# Redesigning an Antibody Fv Against the LeuA Allosteric Domain

The target is the allosteric (dimerisation) domain of a bacterial 2-isopropylmalate synthase, LeuA.

Target sequence: MKLSLYQVHAVTEGTDAQATVSVKIEENDRTTVGQSADTDTLVASANAYLNALNKMLIKREKKSLYKNIEHQKIKGGV

Starting antibody, heavy then light chain, each numbered sequentially from 1: VH: QVQLVQSGAELKKPGSSVKVSCKASGYTSSDTYDNWVKQAPGQGLEWIGRIRSYNGKTHYNQDFKDKATLTVDKSTNTAYMELSSLRSEDTAVYYCARIDFFSLDDWGQGTLVTVSS VL: DIQMTQSPSTLSASVGDRVTITCKASENIHIFLSWYQQKPGKAPKLLIYGASSLQTGVPSRFSGSGSGTDFTLTISSLQPDDFATYYCGQLNPSSFTFGQGTKVEVK

Here is the predicted structure of the unmutated complex.
């Protein structure tokens, strides 16, 4: 799993400055993007990463499940 | 490209203070944190604290909260660290560095502060 | 605070050797671990971020692996330029913690 995009966009000065963070991660041919916002850029970054990670884990599980179902169909003919 | 240039070496007496600067150049405007790191002679790296360049908000290592004061001048893209009540154990090289994705990706060249009587 | 423990403290190696340095966190830090190289009289240089991502300009003989609490830096074939001290570091919103360092020196 590899980080491929990290973007931080700050809100304008003068009020409660808020950072919007986008994180893109890659695993093999799969990619996911997580986004978050917080007045603390590091918190926004951590949450954006966790959001992307959670989406990737869901994709990993679905692909594994489909692969296991396909293999079971083949082996079920045994 | 970000380049961090620190002020020159300092020789100080015990009990005095010192202010080290860290000027960023080649930097495109974005929200980031300027971190300060201590390395005593022959020792490892010790984090002092960080300051958010956008709004001046700080977080300190508890061991340094009574020793170091971090400020930033956004108009000149310069971060500052002041060390107060200097003692011999404050003799070290001090680095500034910037965060990108939970890592310190750009470092200043370091500033040697020597405290001797 | 999160403690970072590196091993070994010192490592003697020859050019061409495969070098492995480990870093253990006192609690789960996900992939929020970075590796730094420092040569005498120079500032540290970022090698690996996000546990396994290679920083721009860093030779591909460097690689990082691990997640959670156990992390590894590997140099696949040591070069003369790689004799240095290596640090792991973890950063969270409130703090930053370095390992104590691993000196890689000529055998």
């Amino acid at each position: 799993m590899k980080l491929s995009l990290y973007q931080v966009h700050a809100v304008t000065e003068g009020t409660d400055a808020q950072a919007t963070v986008s994180v893109k991660i890659e695993e093999n041919d799969r990619t996911t993007v997580g986004q978050s916002a917080d007045t603390d850029t590091l918190v926004a970054s951590a949450n954006a990463y966790l959001n992307a990670l959670n989406k990737m884990l869901i994709k990993r599980e679905k692909k594994s499940l489909y692969k296991n179902i396909e293999h079971q169909k083949i082996k079920g003919g045994v | 490209q970000v380049q961090l240039v620190q002020s020159g070496a300092e020789l100080k007496k015990p009990g005095s203070s010192v202010k080290v600067s860290c000027k960023a150049s080649g930097y495109t405007s974005s929200d980031t944190y300027d971190n300060w790191v201590k390395q005593a002679p022959g020792q490892g790296l010790e984090w002092i604290g960080r300051i958010r360049s956008y709004n001046g908000k700080t977080h300190y290592n508890q061991d340094f909260k009574d020793k170091a004061t971090l400020t930033v001048d956004k108009s000149t893209n310069t971060a500052y660290m002041e060390l107060s009540s200097l003692r011999s154990e404050d003799t070290a090289v001090y680095y500034c560095a910037r965060i990108d994705f939970f890592s310190l990706d750009d470092w200043g060249q370091g500033t040697l502060v020597t405290v001797s009587s | 605070d999160i403690q970072m423990t590196q091993s070994p403290s010192t490592l003697s190696a020859s050019v061409g050797d495969r070098v492995t340095i480990t870093c253990k966190a006192s609690e789960n830090i996900h992939i929020f671990l970075s590796w730094y190289q420092q040569k005498p009289g120079k500032a540290p240089k970022l090698l690996i971020y996000g546990a396994s991502s290679l920083q721009t300009g860093v030779p591909s003989r460097f690689s990082g692996s691990g997640s959670g609490t156990d992390f590894t830096l590997t140099i696949s074939s040591l070069q003369p330029d790689d004799f240095a001290t290596y640090y792991c570091g973890q950063l969270n919103p409130s703090s930053f913690t370095f390992g104590q360092g691993t000196k890689v020196e000529v055998k």

The structures and binding effects described here were all computed; none was measured.

## Heavy Asp31 to Phe, heavy Tyr33 to Arg, light Pro93 to Phe

The mutant carrying heavy Asp31 to Phe, heavy Tyr33 to Arg and light Pro93 to Phe showed poorer predicted binding than the parent sequence, here the starting antibody, which was kept. In the parent, heavy Tyr33 hydrogen-bonded to target Asp40 and to the backbone of Thr41, and packed on Thr41 and Leu42. Light Pro93 packed on Leu42 and Val43, while heavy Asp31 made only slight contact. No reliable pose was obtained for the mutant. Loss of the Tyr33 aromatic ring may have contributed, but the three mutations cannot be separated.

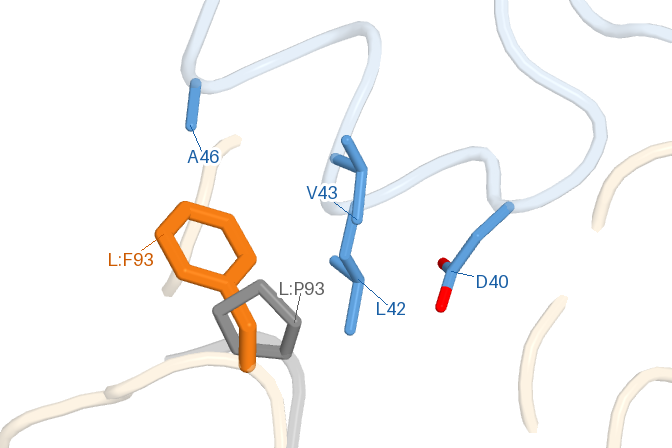
Light Pro93 to Phe, with the variant laid onto the earlier design's pose: old side chain gray, new one orange, and target Asp40, Leu42, Val43 and Ala46 blue. In every panel, a dashed line is a polar contact in that particular model; the text follows the consensus of the predictions, so the two can differ.

## Heavy Asp100 to His, light His30 to Phe, light Ile31 to Leu

Logged: heavy Asp100 to His, light His30 to Phe and light Ile31 to Leu. Predicted affinity for the target was maintained, and the parent sequence stayed as it was. Heavy His100 packed on target Tyr6, as Asp100 had. Light Phe30 lost a slight contact with Leu50, and light Leu31 touched Tyr49 more loosely than Ile31 had. Elsewhere, heavy Tyr33 lost its hydrogen bond to Asp40 and light Pro93 its packing on Leu42. The contacts do not explain why these losses carried no predicted cost.

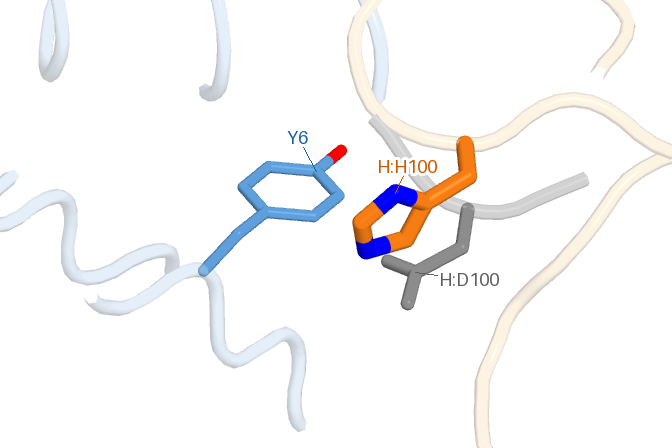
Heavy Asp100 to His, shown with target Tyr6.

## Heavy Gly56 to Asp, heavy Asp100 to Gly, light His30 to Arg

The mutant with heavy Gly56 to Asp, heavy Asp100 to Gly and light His30 to Arg was a keeper, predicted to bind the target better. All three mutations entered the parent sequence. Light Arg30 packed on target Tyr49 and Leu50, where His30 had only brushed Leu50; its greater length probably helped it reach them. Heavy Gly100 kept just a slight contact with Tyr6, and heavy residue 56 touched nothing before or after. Heavy Tyr54 gained a hydrogen bond to the backbone of Ala17. The benefit belongs to the trio, not to any one member.

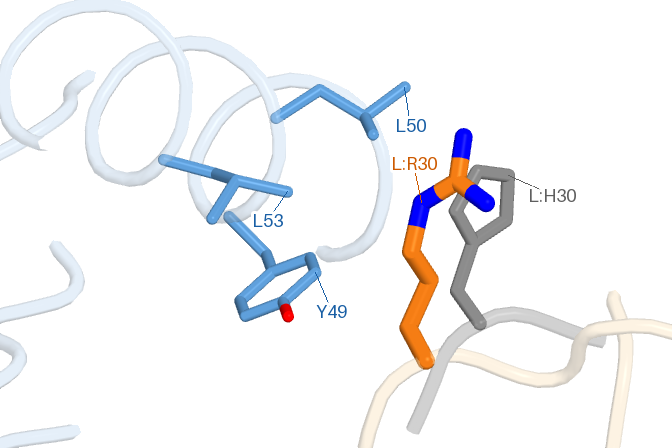
Light His30 to Arg, shown with target Tyr49, Leu50 and Leu53.

## Heavy Tyr33 to Asn, heavy Phe101 to Arg, light Ile31 to Val

In the mutant with heavy Tyr33 to Asn, heavy Phe101 to Arg and light Ile31 to Val, recognition of the target was predicted to be poorer, and the parent sequence was retained. Heavy Phe101 had packed on target Leu3 and Tyr6, light Ile31 on Tyr49, and heavy Tyr33 had kept its contacts with Asp40, Thr41 and Leu42. The mutant gave no dependable pose. A charged arginine probably suits the apolar surface beneath residue 101 poorly, though the other two mutations may share the blame.

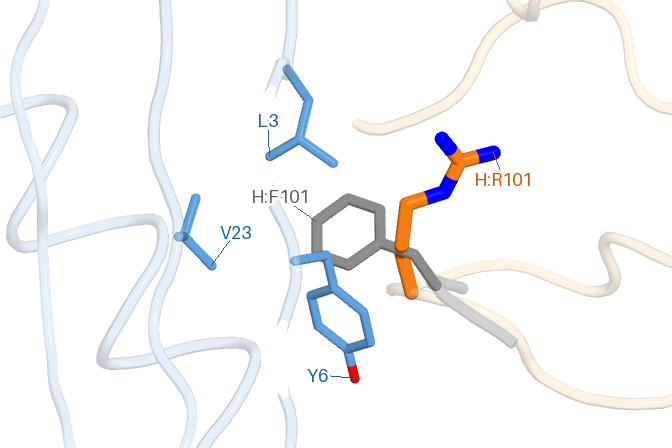
Heavy Phe101 to Arg, shown with target Leu3, Tyr6 and Val23.

## Heavy Tyr33 to Trp, heavy Arg52 to Ser, heavy Tyr54 to Arg

Heavy Tyr33 to Trp, Arg52 to Ser and Tyr54 to Arg, tested together against the target, had no predicted effect, so the parent sequence did not change. Trp33 hydrogen-bonded to target Thr41 and packed on Leu42, but lost the bond to Asp40. Ser52 gave up Arg52's hydrogen bond to the backbone of Thr39. Arg54 formed one there instead, while still bonding to the backbone of Ala17 and packing on that residue. This exchange may be why the losses balanced out. Heavy Lys57 also gained a salt bridge with Asp40, whereas heavy Asp31 lost its hydrogen bond to Thr41.

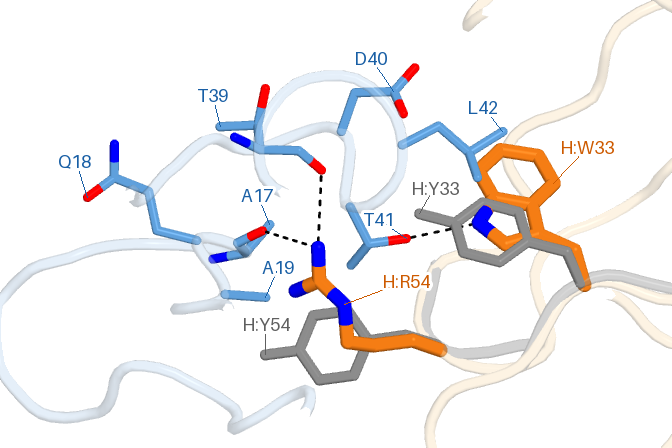
Heavy Tyr54 to Arg and Tyr33 to Trp, with the old binder laid onto the new pose, shown with target Ala17, Gln18, Ala19, Thr39, Asp40, Thr41 and Leu42.

## Heavy Asp56 to Gly, light Ser53 to Leu, light Ser95 to Thr

Heavy Asp56 to Gly, light Ser53 to Leu and light Ser95 to Thr had a combined effect on the target that was a probable wash, by prediction. The parent sequence stood. Light Ser53 had hydrogen-bonded to the backbone of target Leu3; Leu53 exchanged that for loose contact with Met1, Lys2 and Leu3. Heavy residue 56 and light residue 95 touched nothing in either version, which may be why changing them mattered little. Heavy Asp31 and Tyr33 lost hydrogen bonds at Thr41, while heavy Arg52 gained one to the backbone of Ala17.

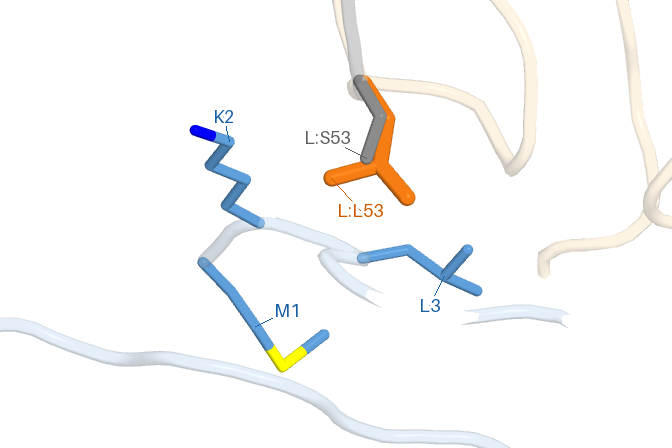
Light Ser53 to Leu, with the old binder laid onto the new pose, shown with target Met1, Lys2 and Leu3.

## Heavy Phe102 to Ile

The heavy Phe102 to Ile mutant showed better predicted binding, and Ile102 joined the parent sequence. Phe102 had packed on target Ser45 and Ala46; Ile102 packed on Ser45 and Tyr49. The smaller aliphatic side chain probably fits this helical surface better than the broad ring. Around it, heavy Tyr33 gained a hydrogen bond to the backbone of Leu42, heavy Arg52 one to Thr41, and heavy Phe101 packing on Val23. Heavy Tyr54 lost its backbone bonds to Gly14 and Ala17. As the only mutation, this one accounts for the predicted gain.

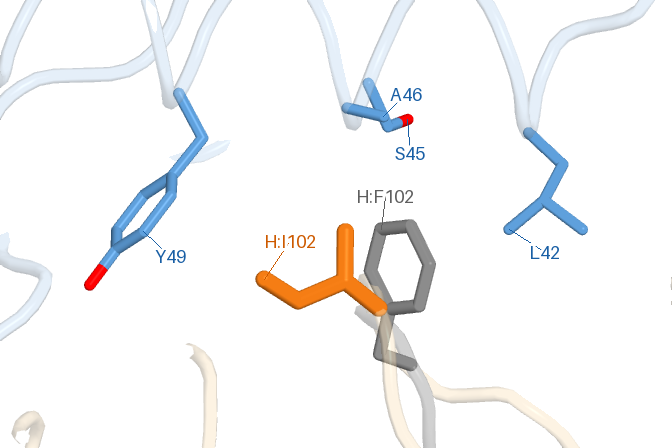
Heavy Phe102 to Ile, shown with target Leu42, Ser45, Ala46 and Tyr49.

## Heavy Tyr54 to Phe, heavy Ile102 to Phe, light Ser53 to Arg

Logged: heavy Tyr54 to Phe, heavy Ile102 to Phe and light Ser53 to Arg. Predicted affinity for the target worsened greatly, and the parent sequence was kept. There, heavy Ile102 packed on target Ser45 and Tyr49, light Ser53 hydrogen-bonded to Tyr49, and heavy Tyr54 only grazed Ala17. The mutant had no trustworthy pose, so its contacts cannot show which mutation did the damage.

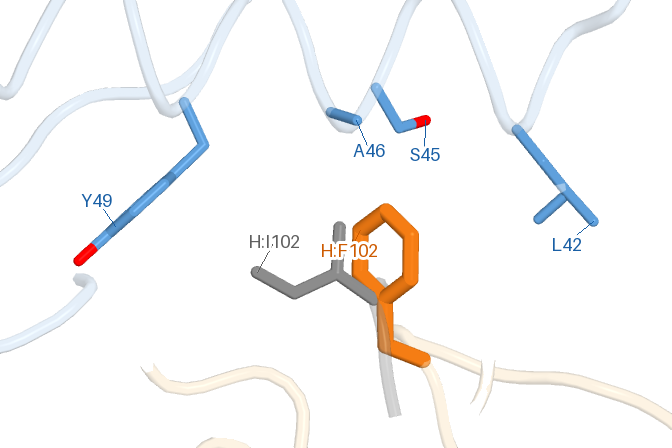
Heavy Ile102 to Phe, shown with target Leu42, Ser45, Ala46 and Tyr49.

## Light Ile31 to Gly, light Gly50 to Gln, light Ser53 to Phe

The mutant with light Ile31 to Gly, Gly50 to Gln and Ser53 to Phe was a keeper, predicted to bind the target better. All three mutations were carried forward. Gly31 abandoned Ile31's packing on target Tyr49, Leu50 and Leu53. In return, Gln50 packed on Tyr49, and Phe53 on Met1, Lys2, Leu3, Ile25 and Tyr49, replacing Ser53's hydrogen bond to Tyr49. A large aromatic side chain probably suits this mostly apolar patch, but the gain was predicted for the three mutations together.

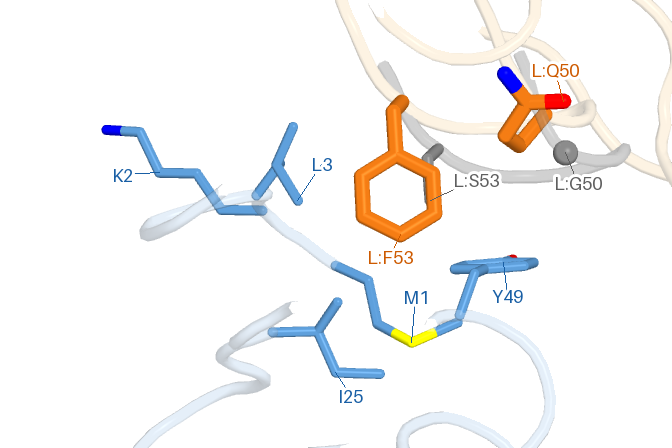
Light Ser53 to Phe and Gly50 to Gln, shown with target Met1, Lys2, Leu3, Ile25 and Tyr49.

## Heavy Ile102 to Phe

In the heavy Ile102 to Phe mutant, recognition of the target was predicted to be much poorer, so Ile102 stayed in the parent sequence. Both side chains packed on target Ser45 and Ala46, and with Phe102 heavy Tyr54 even gained packing on Ala17 and a hydrogen bond to the backbone of Gly14. The contacts therefore do not explain the loss. The bulk of the ring is a plausible cause.

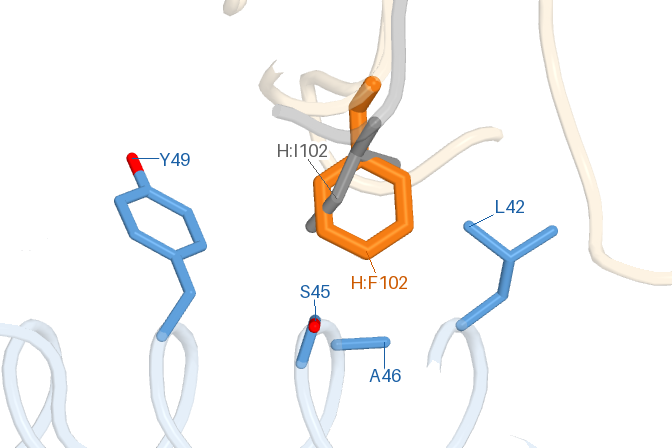
Heavy Ile102 to Phe, shown with target Leu42, Ser45, Ala46 and Tyr49.

## Heavy Asp31 to Ser, heavy Tyr54 to Lys, heavy Phe101 to Trp

Heavy Asp31 to Ser, Tyr54 to Lys and Phe101 to Trp were together predicted to be unfavorable against the target, and the parent sequence was unchanged. Ser31 lost Asp31's hydrogen bond to target Thr41. Lys54 packed on Thr15 and hydrogen-bonded to the backbone of Ala17. Trp101 still packed on Leu3 and Tyr6 but no longer on Val23 or Tyr49, perhaps because its larger ring system fits less well. No single mutation can be held responsible.

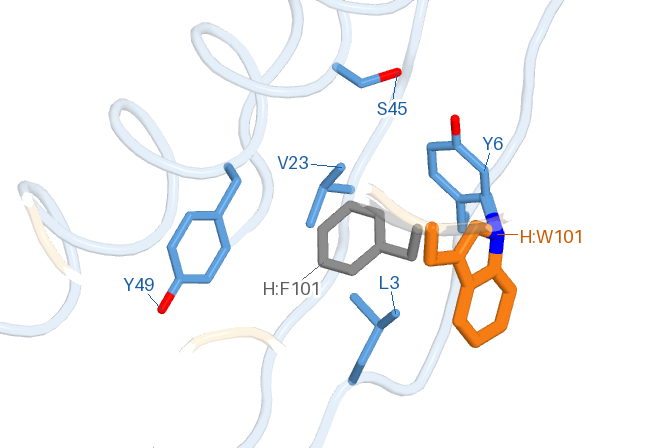
Heavy Phe101 to Trp, shown with target Leu3, Tyr6, Val23, Ser45 and Tyr49.

## Heavy Tyr33 to Thr, light Phe53 to Gln, light Pro93 to Ile

Heavy Tyr33 to Thr, light Phe53 to Gln and light Pro93 to Ile had a probable impairing effect on the target, predicted to be large. The parent sequence was retained. Thr33 barely reached target Thr41, losing Tyr33's other contacts. Gln53 packed only on Lys2, whereas Ile93 packed on Val43 just as Pro93 had. New contacts from heavy Arg50 and Arg52, including a salt bridge to Asp40, did not rescue the mutant. Replacing two aromatic side chains with smaller polar ones probably cost apolar packing.

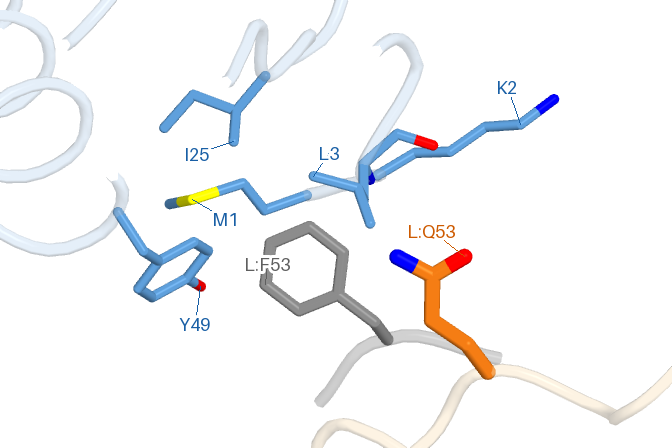
Light Phe53 to Gln, shown with target Met1, Lys2, Leu3, Ile25 and Tyr49.

## Heavy Phe101 to Ile

The heavy Phe101 to Ile mutant showed far poorer predicted binding, and Phe101 stayed in the parent sequence. Phe101 had packed on target Leu3, Tyr6, Val23 and Tyr49. The mutant yielded no reliable pose, but the result can be assigned to this position alone. Isoleucine is apolar too, so the likely deficit is the size and aromaticity of the ring.

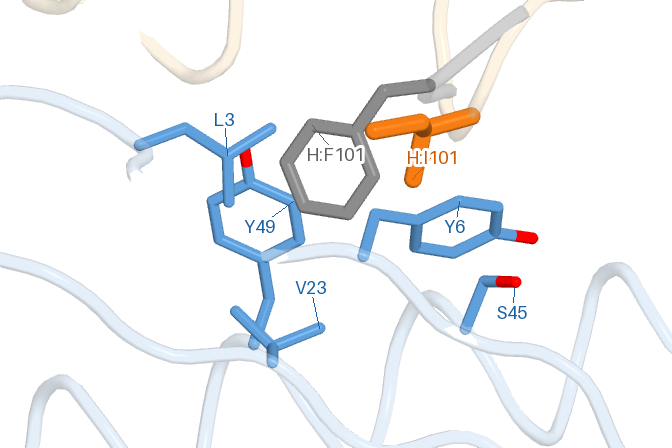
Heavy Phe101 to Ile, shown with target Leu3, Tyr6, Val23, Ser45 and Tyr49.

## Heavy Ser29 to Phe, heavy Ser30 to Thr, heavy Tyr54 to Arg

Logged: heavy Ser29 to Phe, Ser30 to Thr and Tyr54 to Arg. Predicted affinity for the target was maintained, and the parent sequence did not change. Residues 29 and 30 made no steady contact before or after, so little effect would be expected from them. Arg54 replaced Tyr54's loose contacts with target Glu13, Gly14 and Ala17 with a hydrogen bond to the backbone of Gly14. Heavy Asp31 lost its hydrogen bond to Thr41.

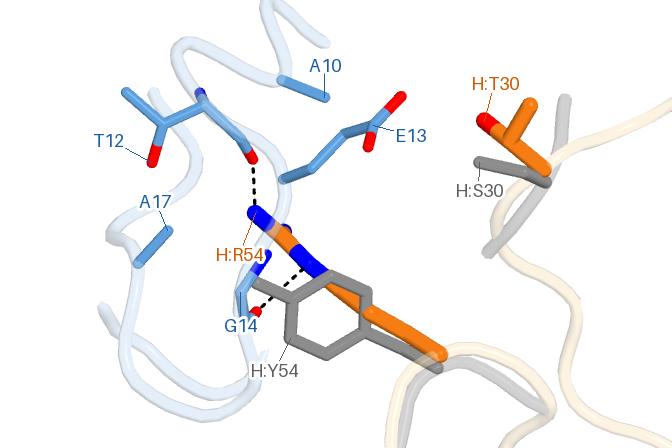
Heavy Tyr54 to Arg and Ser30 to Thr, shown with target Ala10, Thr12, Glu13, Gly14 and Ala17.

## Heavy Asp31 to Val, heavy Tyr54 to Leu, light Arg30 to Tyr

The mutant with heavy Asp31 to Val, heavy Tyr54 to Leu and light Arg30 to Tyr was dropped, as it was predicted to bind the target far worse. The parent sequence remained. Val31 only grazed target Thr41; its apolar side chain cannot replace Asp31's hydrogen bond. Leu54 made slight contact with Gly14 and Ala17, and light Tyr30 lost touch with Leu50. Heavy Asn55 gained contacts with Thr15, but heavy Arg52 lost its hydrogen bond to Thr41. The separate contributions are unknown.

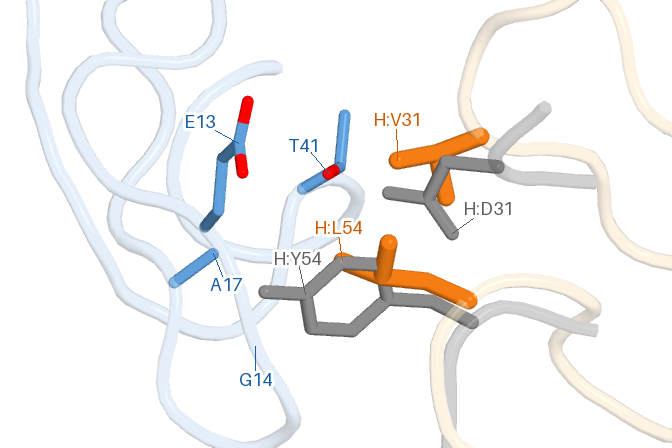
Heavy Tyr54 to Leu and Asp31 to Val, shown with target Glu13, Gly14, Ala17 and Thr41.

## Heavy Arg50 to His, light Arg30 to Lys, light Pro93 to Asp

In the mutant with heavy Arg50 to His, light Arg30 to Lys and light Pro93 to Asp, recognition of the target was predicted to be poorer, leaving the parent sequence in place. His50 made weaker contact with target Leu42 than Arg50 had, while Lys30 packed on Leu50. Asp93 still packed on Val43 but lay close to Asp40, and repulsion between the two negative charges probably hurt. The other mutations may also have contributed.

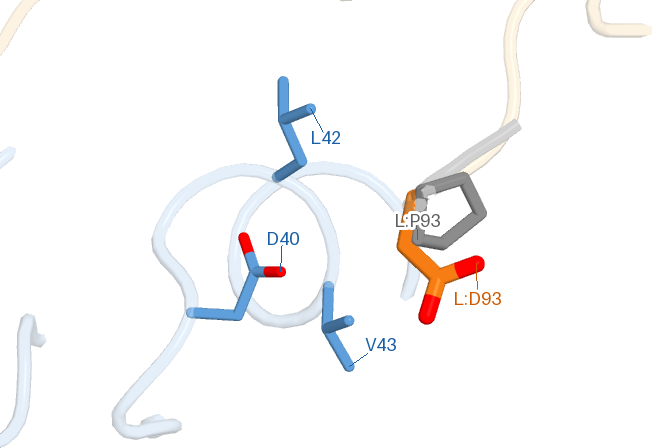
Light Pro93 to Asp, shown with target Asp40, Leu42 and Val43.

## Light Phe53 to Lys

Light Phe53 to Lys was predicted to be strongly unfavorable against the target, and Phe53 was kept in the parent sequence. Lys53 still packed on target Met1, Lys2 and Tyr49 and gained a hydrogen bond to Tyr49, but it lost Phe53's packing on Leu3 and Ile25. A charged side chain is probably a poor substitute for an aromatic ring beside these apolar residues.

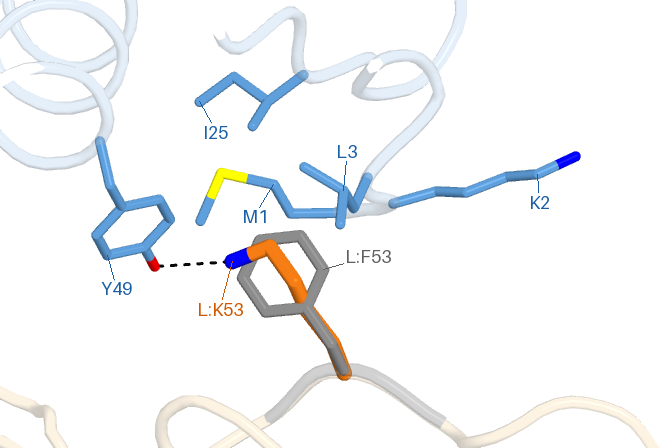
Light Phe53 to Lys, shown with target Met1, Lys2, Leu3, Ile25 and Tyr49.

## Heavy Asp31 to Tyr

Heavy Asp31 to Tyr had a probable impairing effect on the target, predicted to be large, so Asp31 stayed. Tyr31 packed on target Val8, Ala10 and Thr41, and its backbone hydrogen-bonded to Thr41. Yet heavy Tyr33 lost its packing on Thr41 and its bond to that residue's backbone, and heavy Arg52 lost its hydrogen bond to Thr41. The bulkier side chain probably disturbed its neighbours more than its own contacts repaid.

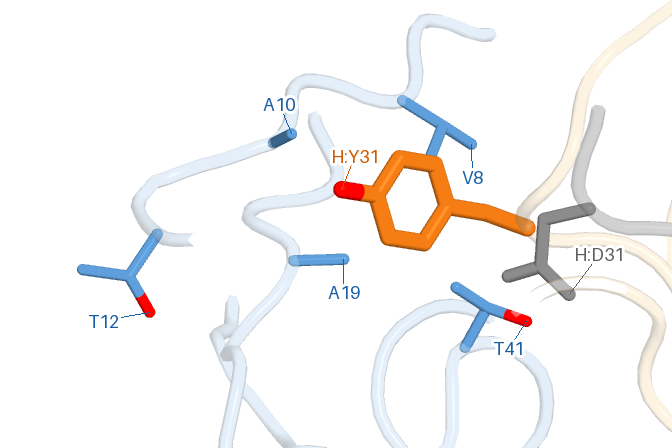
Heavy Asp31 to Tyr, shown with target Val8, Ala10, Thr12, Ala19 and Thr41.

## The final design

The best design was the last parent sequence. It carries heavy Gly56 to Asp, Asp100 to Gly and Phe102 to Ile, with light His30 to Arg, Ile31 to Gly, Gly50 to Gln and Ser53 to Phe. It was predicted to bind far better than the starting antibody, with moderate confidence in its modelled interface.

Final antibody, heavy then light chain: VH: QVQLVQSGAELKKPGSSVKVSCKASGYTSSDTYDNWVKQAPGQGLEWIGRIRSYNDKTHYNQDFKDKATLTVDKSTNTAYMELSSLRSEDTAVYYCARIGFISLDDWGQGTLVTVSS VL: DIQMTQSPSTLSASVGDRVTITCKASENIRGFLSWYQQKPGKAPKLLIYQASFLQTGVPSRFSGSGSGTDFTLTISSLQPDDFATYYCGQLNPSSFTFGQGTKVEVK

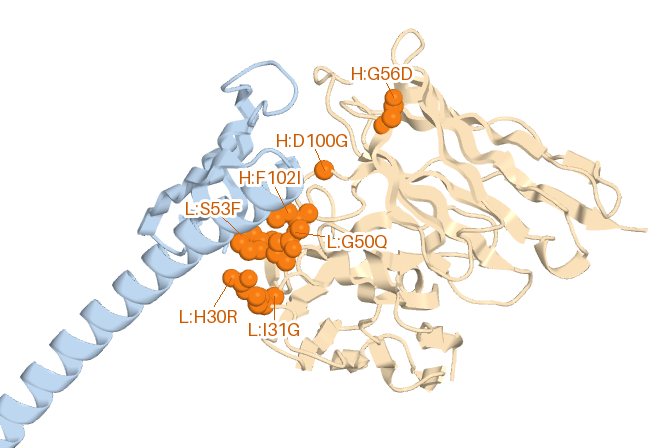
The whole final complex, with the target pale blue, the binder pale orange, and the side chains that differ from the start as orange spheres.

## What this target wants from a binder

The predictions favor large aromatic side chains over the target's apolar patches. Heavy Phe101 belongs against Leu3, Tyr6, Val23 and Tyr49: isoleucine alone was much worse there, and arginine and tryptophan appeared only in poorer combinations. Light Phe53 plays a similar role over Met1, Leu3 and Ile25, where lysine alone was much worse and glutamine belonged to a failing trio.

Beside Ser45 and Ala46, heavy residue 102 should be isoleucine rather than phenylalanine, a preference isolated in both directions. Near Thr41, heavy Asp31 is best kept. Tyrosine alone was much worse, and phenylalanine, serine and valine all came in losing groups. Its hydrogen bond to Thr41 is not the whole story, since mutants that lost it sometimes held their predicted affinity.

Other lessons are tentative. Heavy Tyr33, which contacts Asp40, Thr41 and Leu42, seems to need an aromatic side chain: tryptophan was tolerated in combination, while arginine, asparagine and threonine accompanied losses. Heavy residue 54 accepted arginine twice without predicted cost. Light Pro93 is safest unchanged, and a negative charge there, close to Asp40, is best avoided. The individual value of heavy Asp56 and Gly100, and of light Arg30, Gly31 and Gln50, remains unresolved, because each entered as part of a group.